A helical surface rich in glutamine, asparagine and acidic side chains is awkward to bind: water already satisfies its polar groups, and it offers little hydrophobic area to bury. That is the problem posed by this site on the exodeoxyribonuclease 7 small subunit from Alloscardovia. All structures and outcomes here come from computed interfaces, not measured affinities.

Target sequence: MANNTHLTDEQLSAIENMTYEQARDQLVQVVQKLEAGGLELNDSMYQWELGEALAKHAQSLLDEVAKKLNEVQESQAQFQANAGTQGNE

Starting nanobody (VHH): EVQLVESGGGLVQPGGSLRLSCAASGFTFYDYYMSWVRQAPGKGLEWIGVIWDDGGNAYNPSLKSLVTISRDNSKNTLYLQMNSLRAEDTATYYCARSNGKNIIPMDYDGYIWGQGTTVTVSS

In silico complex, binder last:
């Protein structure tokens, strides 16, 4: 698929390499700029496109983090059960 | 005062290598994301890459094979290693400190910039 976004390859590369927290923090800045107002149309369109790309990336990472947290919770519950058994002895 | 001072520029042959340094002062260096950006004569700014406070990084895809960004927090110094230099790499190279957590290329509001160091690649 040809690249149809107004974001540069540099911007896409930066986004693709962000952690969830980094993407979230960038989204906060995008929202603050849009809420402050005063942007020209092209600058507002850029911020919306940037926010959309950041949100997509953050959602992808959130899904991965949620999956890993579930695995950790399962392992932690198993560990706690095992640790409780050991402590009783 | 926040200051960023680049050094290490100069004349280099095509195919050569060069390491640029950026000395930082006036802030807690290790807390900030740092970037390298360059500007060829008569051109706009071109983002090279960024390095996170934890050492993770991202690069301009077209330059990724040619550059490596590193930092030494004990020396408050940011580095740019460049290899296999070409004439089109002739530019002024700037060290930049991000505005908080902003690492988006070409969105440099609130960035603190050095004076730049000039690299000329010529045979």
């Amino acid at each position: 698929m040809a690249n149809n976004t107004h974001l540069t390859d540099e911007q896409l590369s930066a986004i693709e390499n962000m952690t969830y927290e980094q993407a979230r923090d960038q989204l906060v800045q995008v929202v603050q700029k849009l809420e402050a107002g005063g942007l020209e149309l092209n600058d507002s369109m850029y911020q919306w496109e940037l926010g959309e790309a950041l949100a997509k990336h953050a959602q992808s990472l959130l899904d991965e983090v949620a999956k890993k947290l579930n695995e950790v919770q399962e392992s932690q519950a198993q560990f706690q059960a095992n640790a409780g058994t050991q402590g009783n002895e | 005062e926040v200051q960023l001072v680049e050094s290490g520029g100069g004349l280099v042959q095509p195919g050569g290598s060069l390491r640029l340094s950026c000395a930082a002062s006036g802030f807690t260096f290790y807390d900030y994301y740092m970037s390298w950006v360059r500007q060829a004569p008569g051109k706009g700014l071109e983002w090279i890459g960024v390095i996170w406070d934890d050492g993770g990084n991202a690069y301009n895809p077209s330059l990724k094979s040619l550059v490596t960004i590193s930092r030494d927090n004990s020396k408050n110094t940011l580095y740019l290693q460049m290899n296999s230099l070409r004439a089109e790499d002739t530019a002024t190279y700037y060290c930049a400190r991000s505005n908080g957590k902003n690492i988006i290329p070409m969105d440099y509001d609130g960035y603190i910039w050095g004076q730049g160091t000039t690299v000329t690649v010529s045979s």

Numbering is sequential along each chain, not by an antibody scheme. Swaps are always in the binder.

## Round 1: Y30S, G100I, G110D

Y30S changes CDR1, while G100I and G110D change CDR3. The start has no reliable pose from which to read contacts. It seems that this variant binds less strongly than the start in the prediction. Its pose is also uncertain, leaving the result unexplained, and the start is kept.

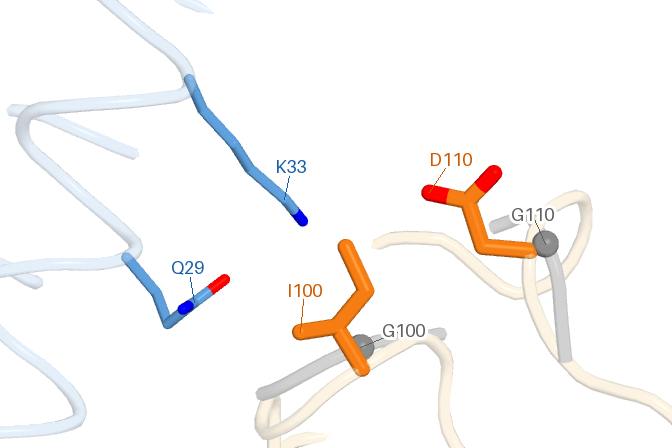
G100I and G110D near target Q29 and K33, with the old binder laid onto the new pose (old side chains gray, new ones orange, target residues blue). Each close-up shows one of several predicted models, with close polar atoms joined by dashes; the text goes by what most predictions agree on, which may be fewer bonds.

## Round 2: Y30S, Y33A, G100I

Y30S and G100I return with Y33A in CDR1, again with no earlier contacts to consult. The trio seems to enhance predicted affinity and is carried forward. A pose emerges, though none of the new residues touches the target consistently. The benefit may come through loop shape, with no single swap isolated.

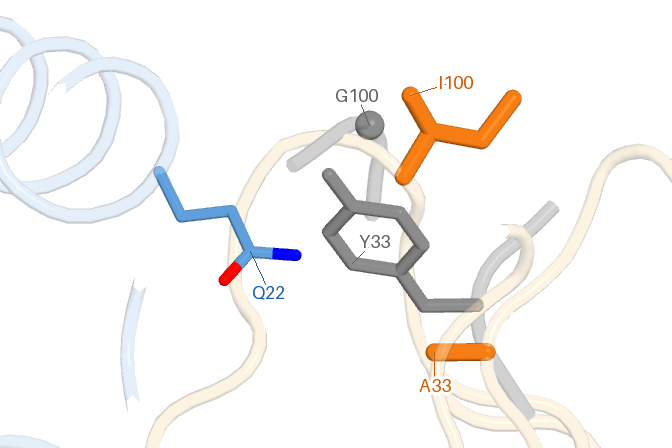
Y33A and G100I, shown with target Q22.

## Round 3: Y59F, I103V

In CDR2, Y59 makes a backbone hydrogen bond to target S13. In CDR3, I103 rests against target M18, Q22 and Q26, with a backbone hydrogen bond to Q26. At a quick pass, Y59F with I103V seems to help modelled binding, and both are kept. F59 retains the bond, which needs no hydroxyl. However, V103 only grazes target M18 and Q26, and binder A58 leaves target A14, so the contacts do not explain the gain.

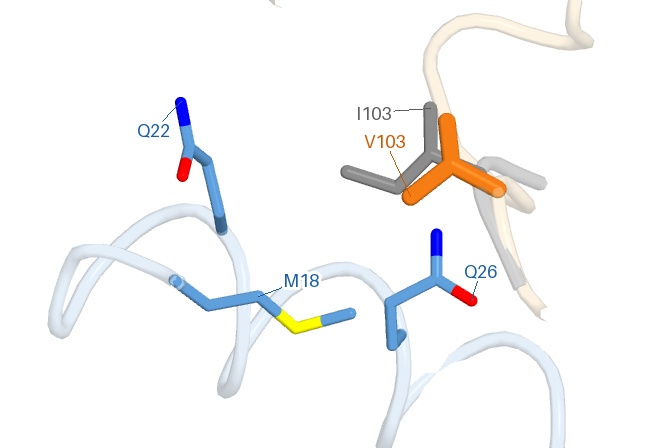
I103V beside target M18, Q22 and Q26.

## Round 4: K101H, I104Q

In CDR3, K101 has a backbone hydrogen bond to target Q26 and lies against Q29, while I104 nestles among target Q11, Q26 and L50. When it comes to K101H with I104Q, predicted binding gets far worse. No dependable pose remains, possibly because polar glutamine suits the space beside target L50 poorly.

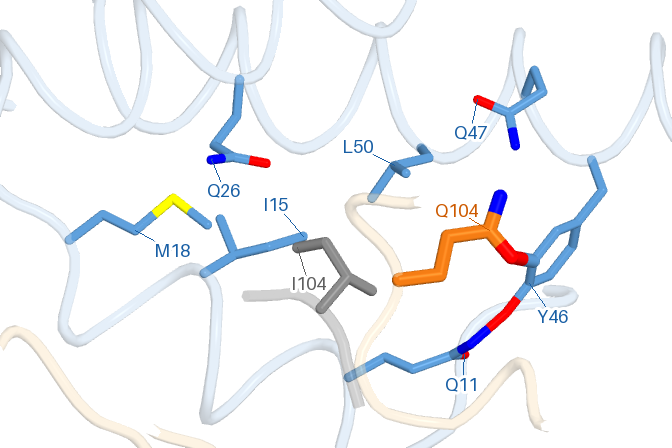
I104Q among target residues including Q11, Q26 and L50.

## Round 5: D31S, W52F, K101N

D31S alters a CDR1 residue without lasting contacts, W52F shrinks the CDR2 ring covering target N17, M18 and Q22, and K101N replaces the lysine at target Q26 and Q29. This variant is predicted to bind far less strongly than the best design so far. It cannot be placed reliably; lost ring area is one plausible cause.

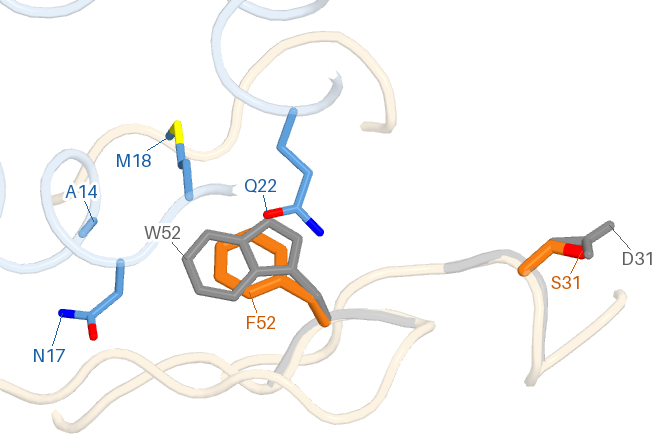
W52F and D31S laid onto the earlier pose, with target A14, N17, M18 and Q22.

## Round 6: W52F, A58I

W52F now pairs with A58I in CDR2; both old residues lean on target N17. The pair seems to diminish computed affinity sharply, and the pose becomes uncertain. A smaller ring may cover too little, or isoleucine may crowd a space that fits alanine.

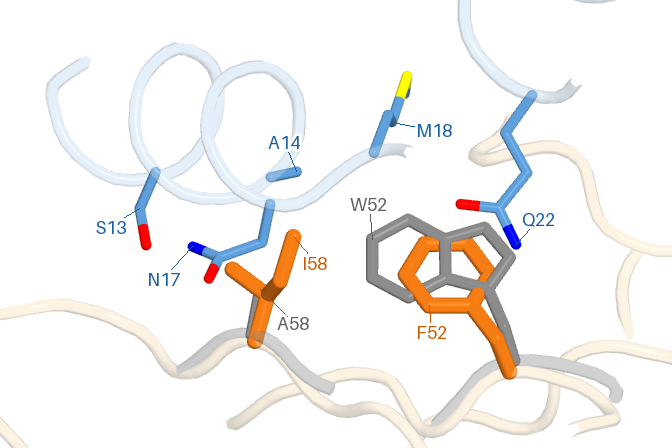
W52F and A58I laid onto the earlier pose, near target A14, N17 and M18.

## Round 7: K101V, N102G, D107L

K101V, N102G and D107L all alter CDR3, where K101 meets target Q26 and Q29, N102 brushes Q26, and D107 forms a salt bridge with target K33. In brief, the set seems to hurt predicted binding badly. No clear pose survives, perhaps reflecting the lost charge pair or a loop loosened by glycine.

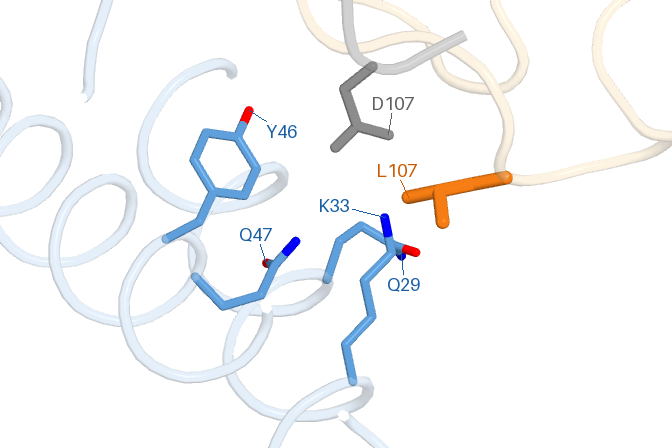
D107L laid onto the earlier pose, with target Q29, K33, Y46 and Q47.

## Round 8: N57P, K101T, D107R

N57 in CDR2 skims target N17, K101 lies along target Q26 and Q29, and D107 pairs with target K33. With N57P, K101T and D107R, modelled binding gets much worse. The pose is unresolved. Arginine could repel the target lysine and proline could distort CDR2, but their effects are not separated.

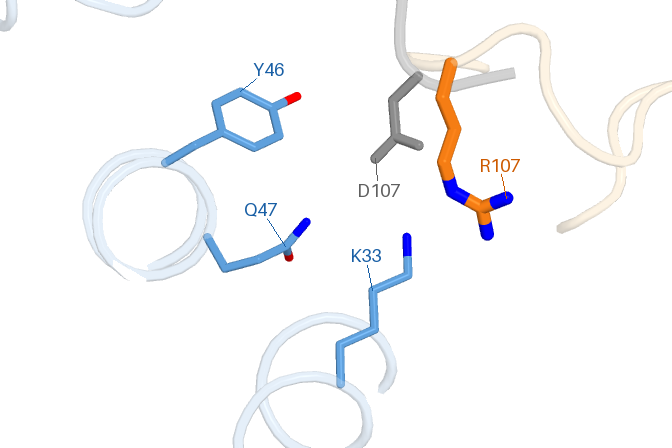
D107R laid onto the earlier pose, near target K33, Y46 and Q47.

## Round 9: A58V, F59Y

A58V enlarges the residue against target N17, and F59Y restores tyrosine where the backbone bonds to target S13. This variant is expected to bind far less strongly than the best design so far. It lacks a trustworthy pose. Since Y59 allows one in round 2, crowding by valine is the likelier cause.

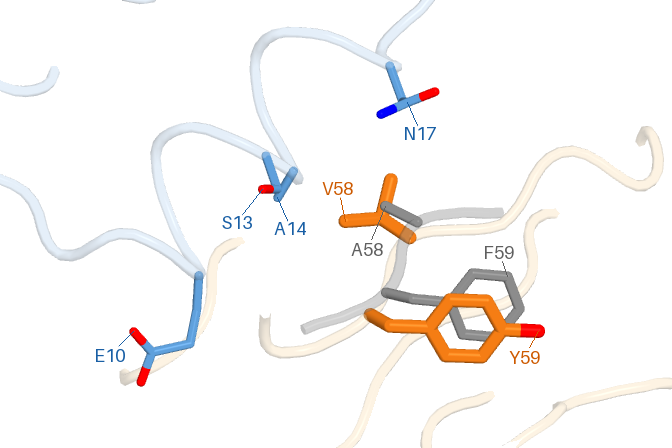
A58V and F59Y beside target E10, S13, A14 and N17.

## Round 10: K101T, I104Y

K101T changes the contact with target Q26 and Q29, and I104Y the one with target Q11, Q26 and L50. Together they seem to diminish predicted affinity greatly, leaving no settled pose. Tyrosine may be too bulky here, although threonine could also contribute.

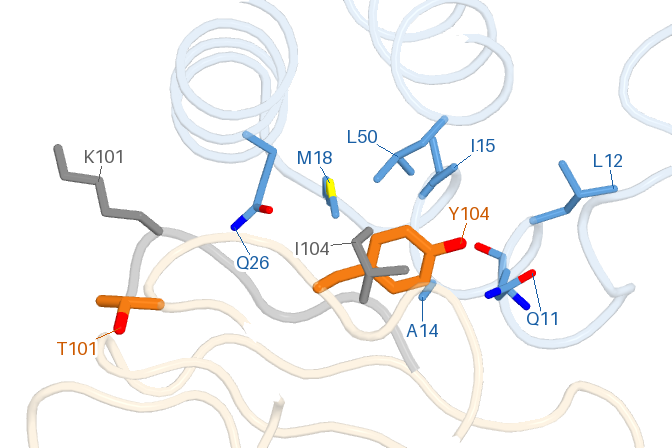
I104Y and K101T with target residues including Q11, M18, Q26 and L50.

## Round 11: V103I, G110D

V103I restores isoleucine where valine grazes target M18 and Q26, and G110D replaces a glycine with no regular contact. On a quick reading, the pair seems to help computed binding, and both swaps are carried forward.

The pose shifts. I103 lies across target D25, Q26 and Q29, I104 gains a backbone hydrogen bond to target Q26, and binder M106 settles against target Q11 and L50. Meanwhile, K101 loses its contacts and I104 leaves target Q11. The larger side chain at 103 plausibly improves the fit, though D110, still without a steady partner, may act indirectly.

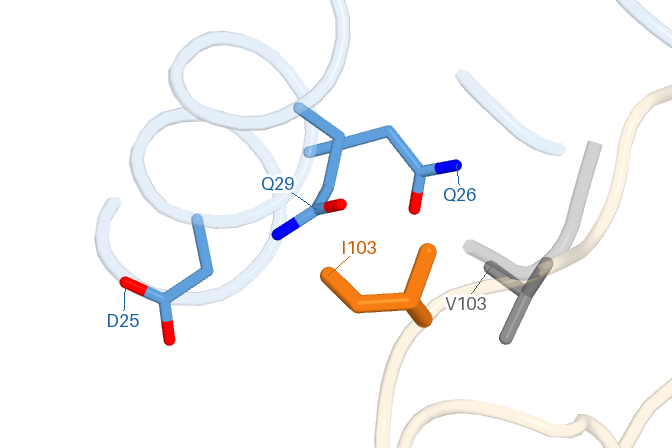
V103I with target D25, Q26 and Q29, the old binder laid onto the new pose.

## Round 12: D54S, Y108R

D54 in CDR2 hydrogen-bonds to target Q22, and Y108 in CDR3 just reaches target M1. As for D54S with Y108R, predicted binding gets far worse. No convincing pose results. Serine may be too short to reach the glutamine amide, though the added positive charge could matter too.

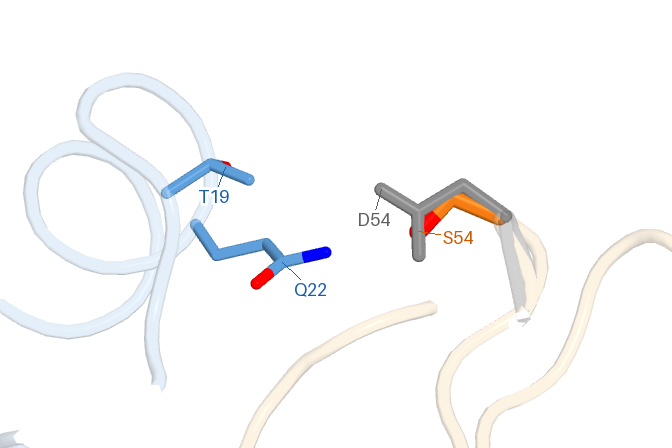
D54S laid onto the earlier pose, near target T19 and Q22.

## Round 13: W52F, A58V, M106F

W52F alters the ring spanning target A14, N17, M18 and Q22, A58V the methyl against target N17, and M106F the chain against target Q11 and L50. The modelled variant seems to bind far less strongly than the best design so far. Its placement is doubtful. W52F and A58V each recur from earlier losses, suggesting a tight CDR2 fit, though neither is tested alone.

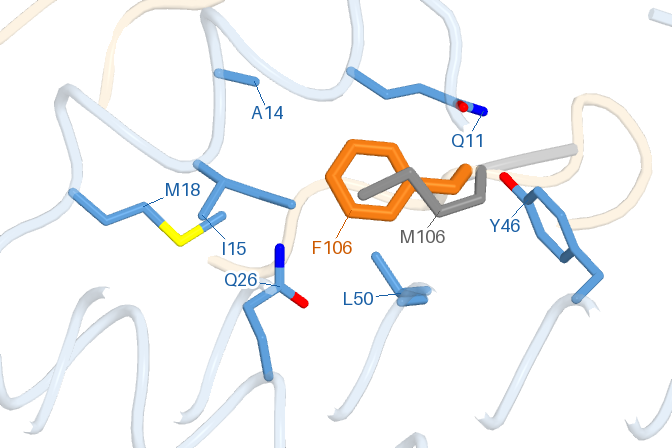
M106F among target residues including Q11, Y46 and L50.

## Round 14: W52T, N57H

W52T removes that same broad ring, while N57H changes a light contact with target N17. These swaps seem to diminish predicted affinity steeply, and no firm pose is found. Threonine probably cannot replace the packing surface of tryptophan.

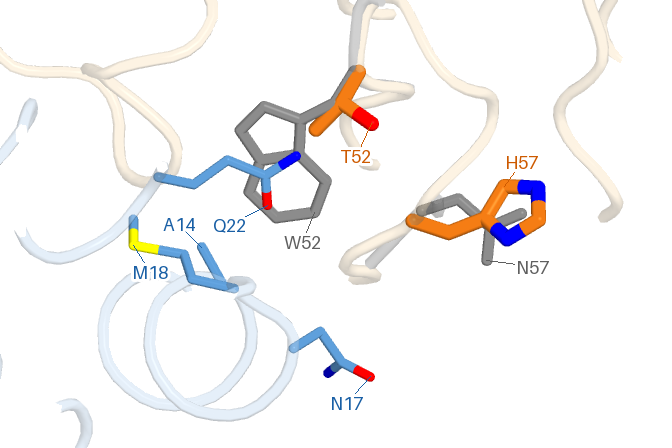
W52T and N57H laid onto the earlier pose, with target A14, N17, M18 and Q22.

## Round 15: I104L, D107A, Y108L

I104 bonds through its backbone to target Q26, D107 now has no stable partner, and Y108 brushes target M1. In short, I104L, D107A and Y108L seem to hurt computed binding severely. Yet L104 keeps the bond, position 108 loses only a marginal contact, and binder A58 gains packing against target A14. These contacts do not account for so large a drop.

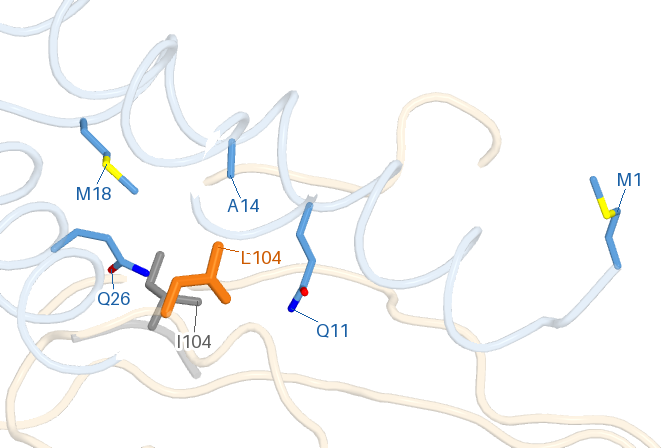
I104L with target M1, Q11, A14, M18 and Q26.

## Round 16: D54Q, I104N, M106I

D54 bonds to target Q22, I104 bonds to target Q26, and M106 rests on target Q11 and L50. Turning to D54Q, I104N and M106I, predicted binding gets much worse. The pose is no longer dependable, perhaps because anchors in both loops change at once.

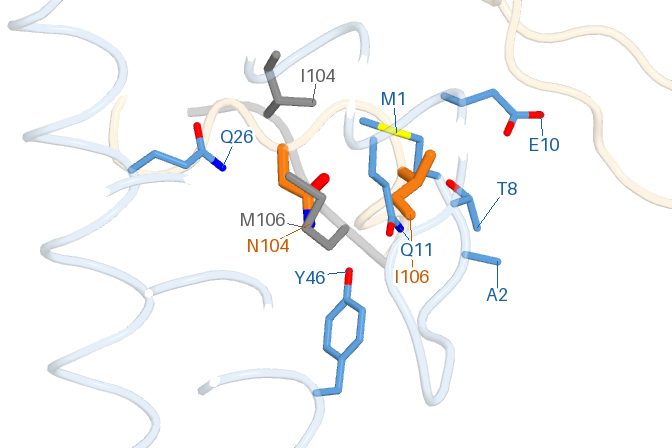
M106I and I104N laid onto the earlier pose, with target residues including Q11, Q26 and Y46.

## Round 17: N57L, I104P

N57L changes the residue skimming target N17, and I104P the one whose backbone bonds to target Q26. This variant is predicted to bind far less strongly than the best design so far. L57 still skims N17, but P104 only grazes target Q11, and both the Q26 bond and binder D54's bond to target Q22 disappear. Proline lacks a backbone NH and restricts loop shape, which could explain the disruption.

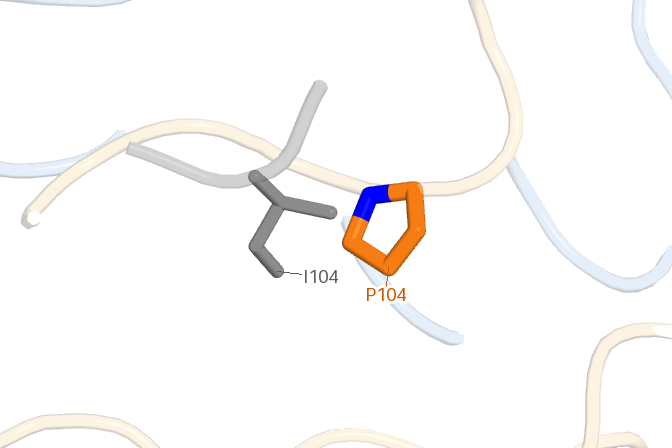
I104P with the old binder laid onto the new pose and no target residue close enough to draw.

## What the target wants

The best design overall comes from round 11 and carries Y30S, Y33A, Y59F, G100I and G110D. Its predicted binding is far better than the start's, with moderate confidence in the interface.

Final sequence: EVQLVESGGGLVQPGGSLRLSCAASGFTFSDYAMSWVRQAPGKGLEWIGVIWDDGGNAFNPSLKSLVTISRDNSKNTLYLQMNSLRAEDTATYYCARSNIKNIIPMDYDDYIWGQGTTVTVSS

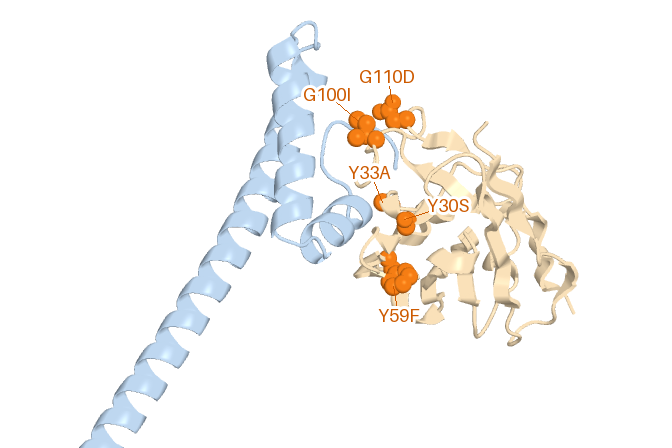
The final complex, with the target pale blue, the binder pale orange and side chains that differ from the start as orange spheres.

The predictions favor close packing along the helices, supported by hydrogen bonds. In CDR2, that means broad W52 over target A14, N17, M18 and Q22, an acceptor such as D54 for target Q22, small A58 against target N17, and the F59 backbone at target S13. In CDR3, they favor aliphatic I103 across target D25, Q26 and Q29, I104 with its backbone bonded to target Q26, and flexible, hydrophobic M106 against target Q11 and L50.

The framework also takes part, though no swap tests it: W47 lies on target E10 and A14, N60 hydrogen-bonds to target E10, and P61 meets target D9, E10 and S13.

The predictions disfavor variants that shrink W52, enlarge A58, or replace D54, K101, I104, M106 or D107. Every round combines swaps, so these cautions are inferences, best supported where losses recur, as at W52 and I104.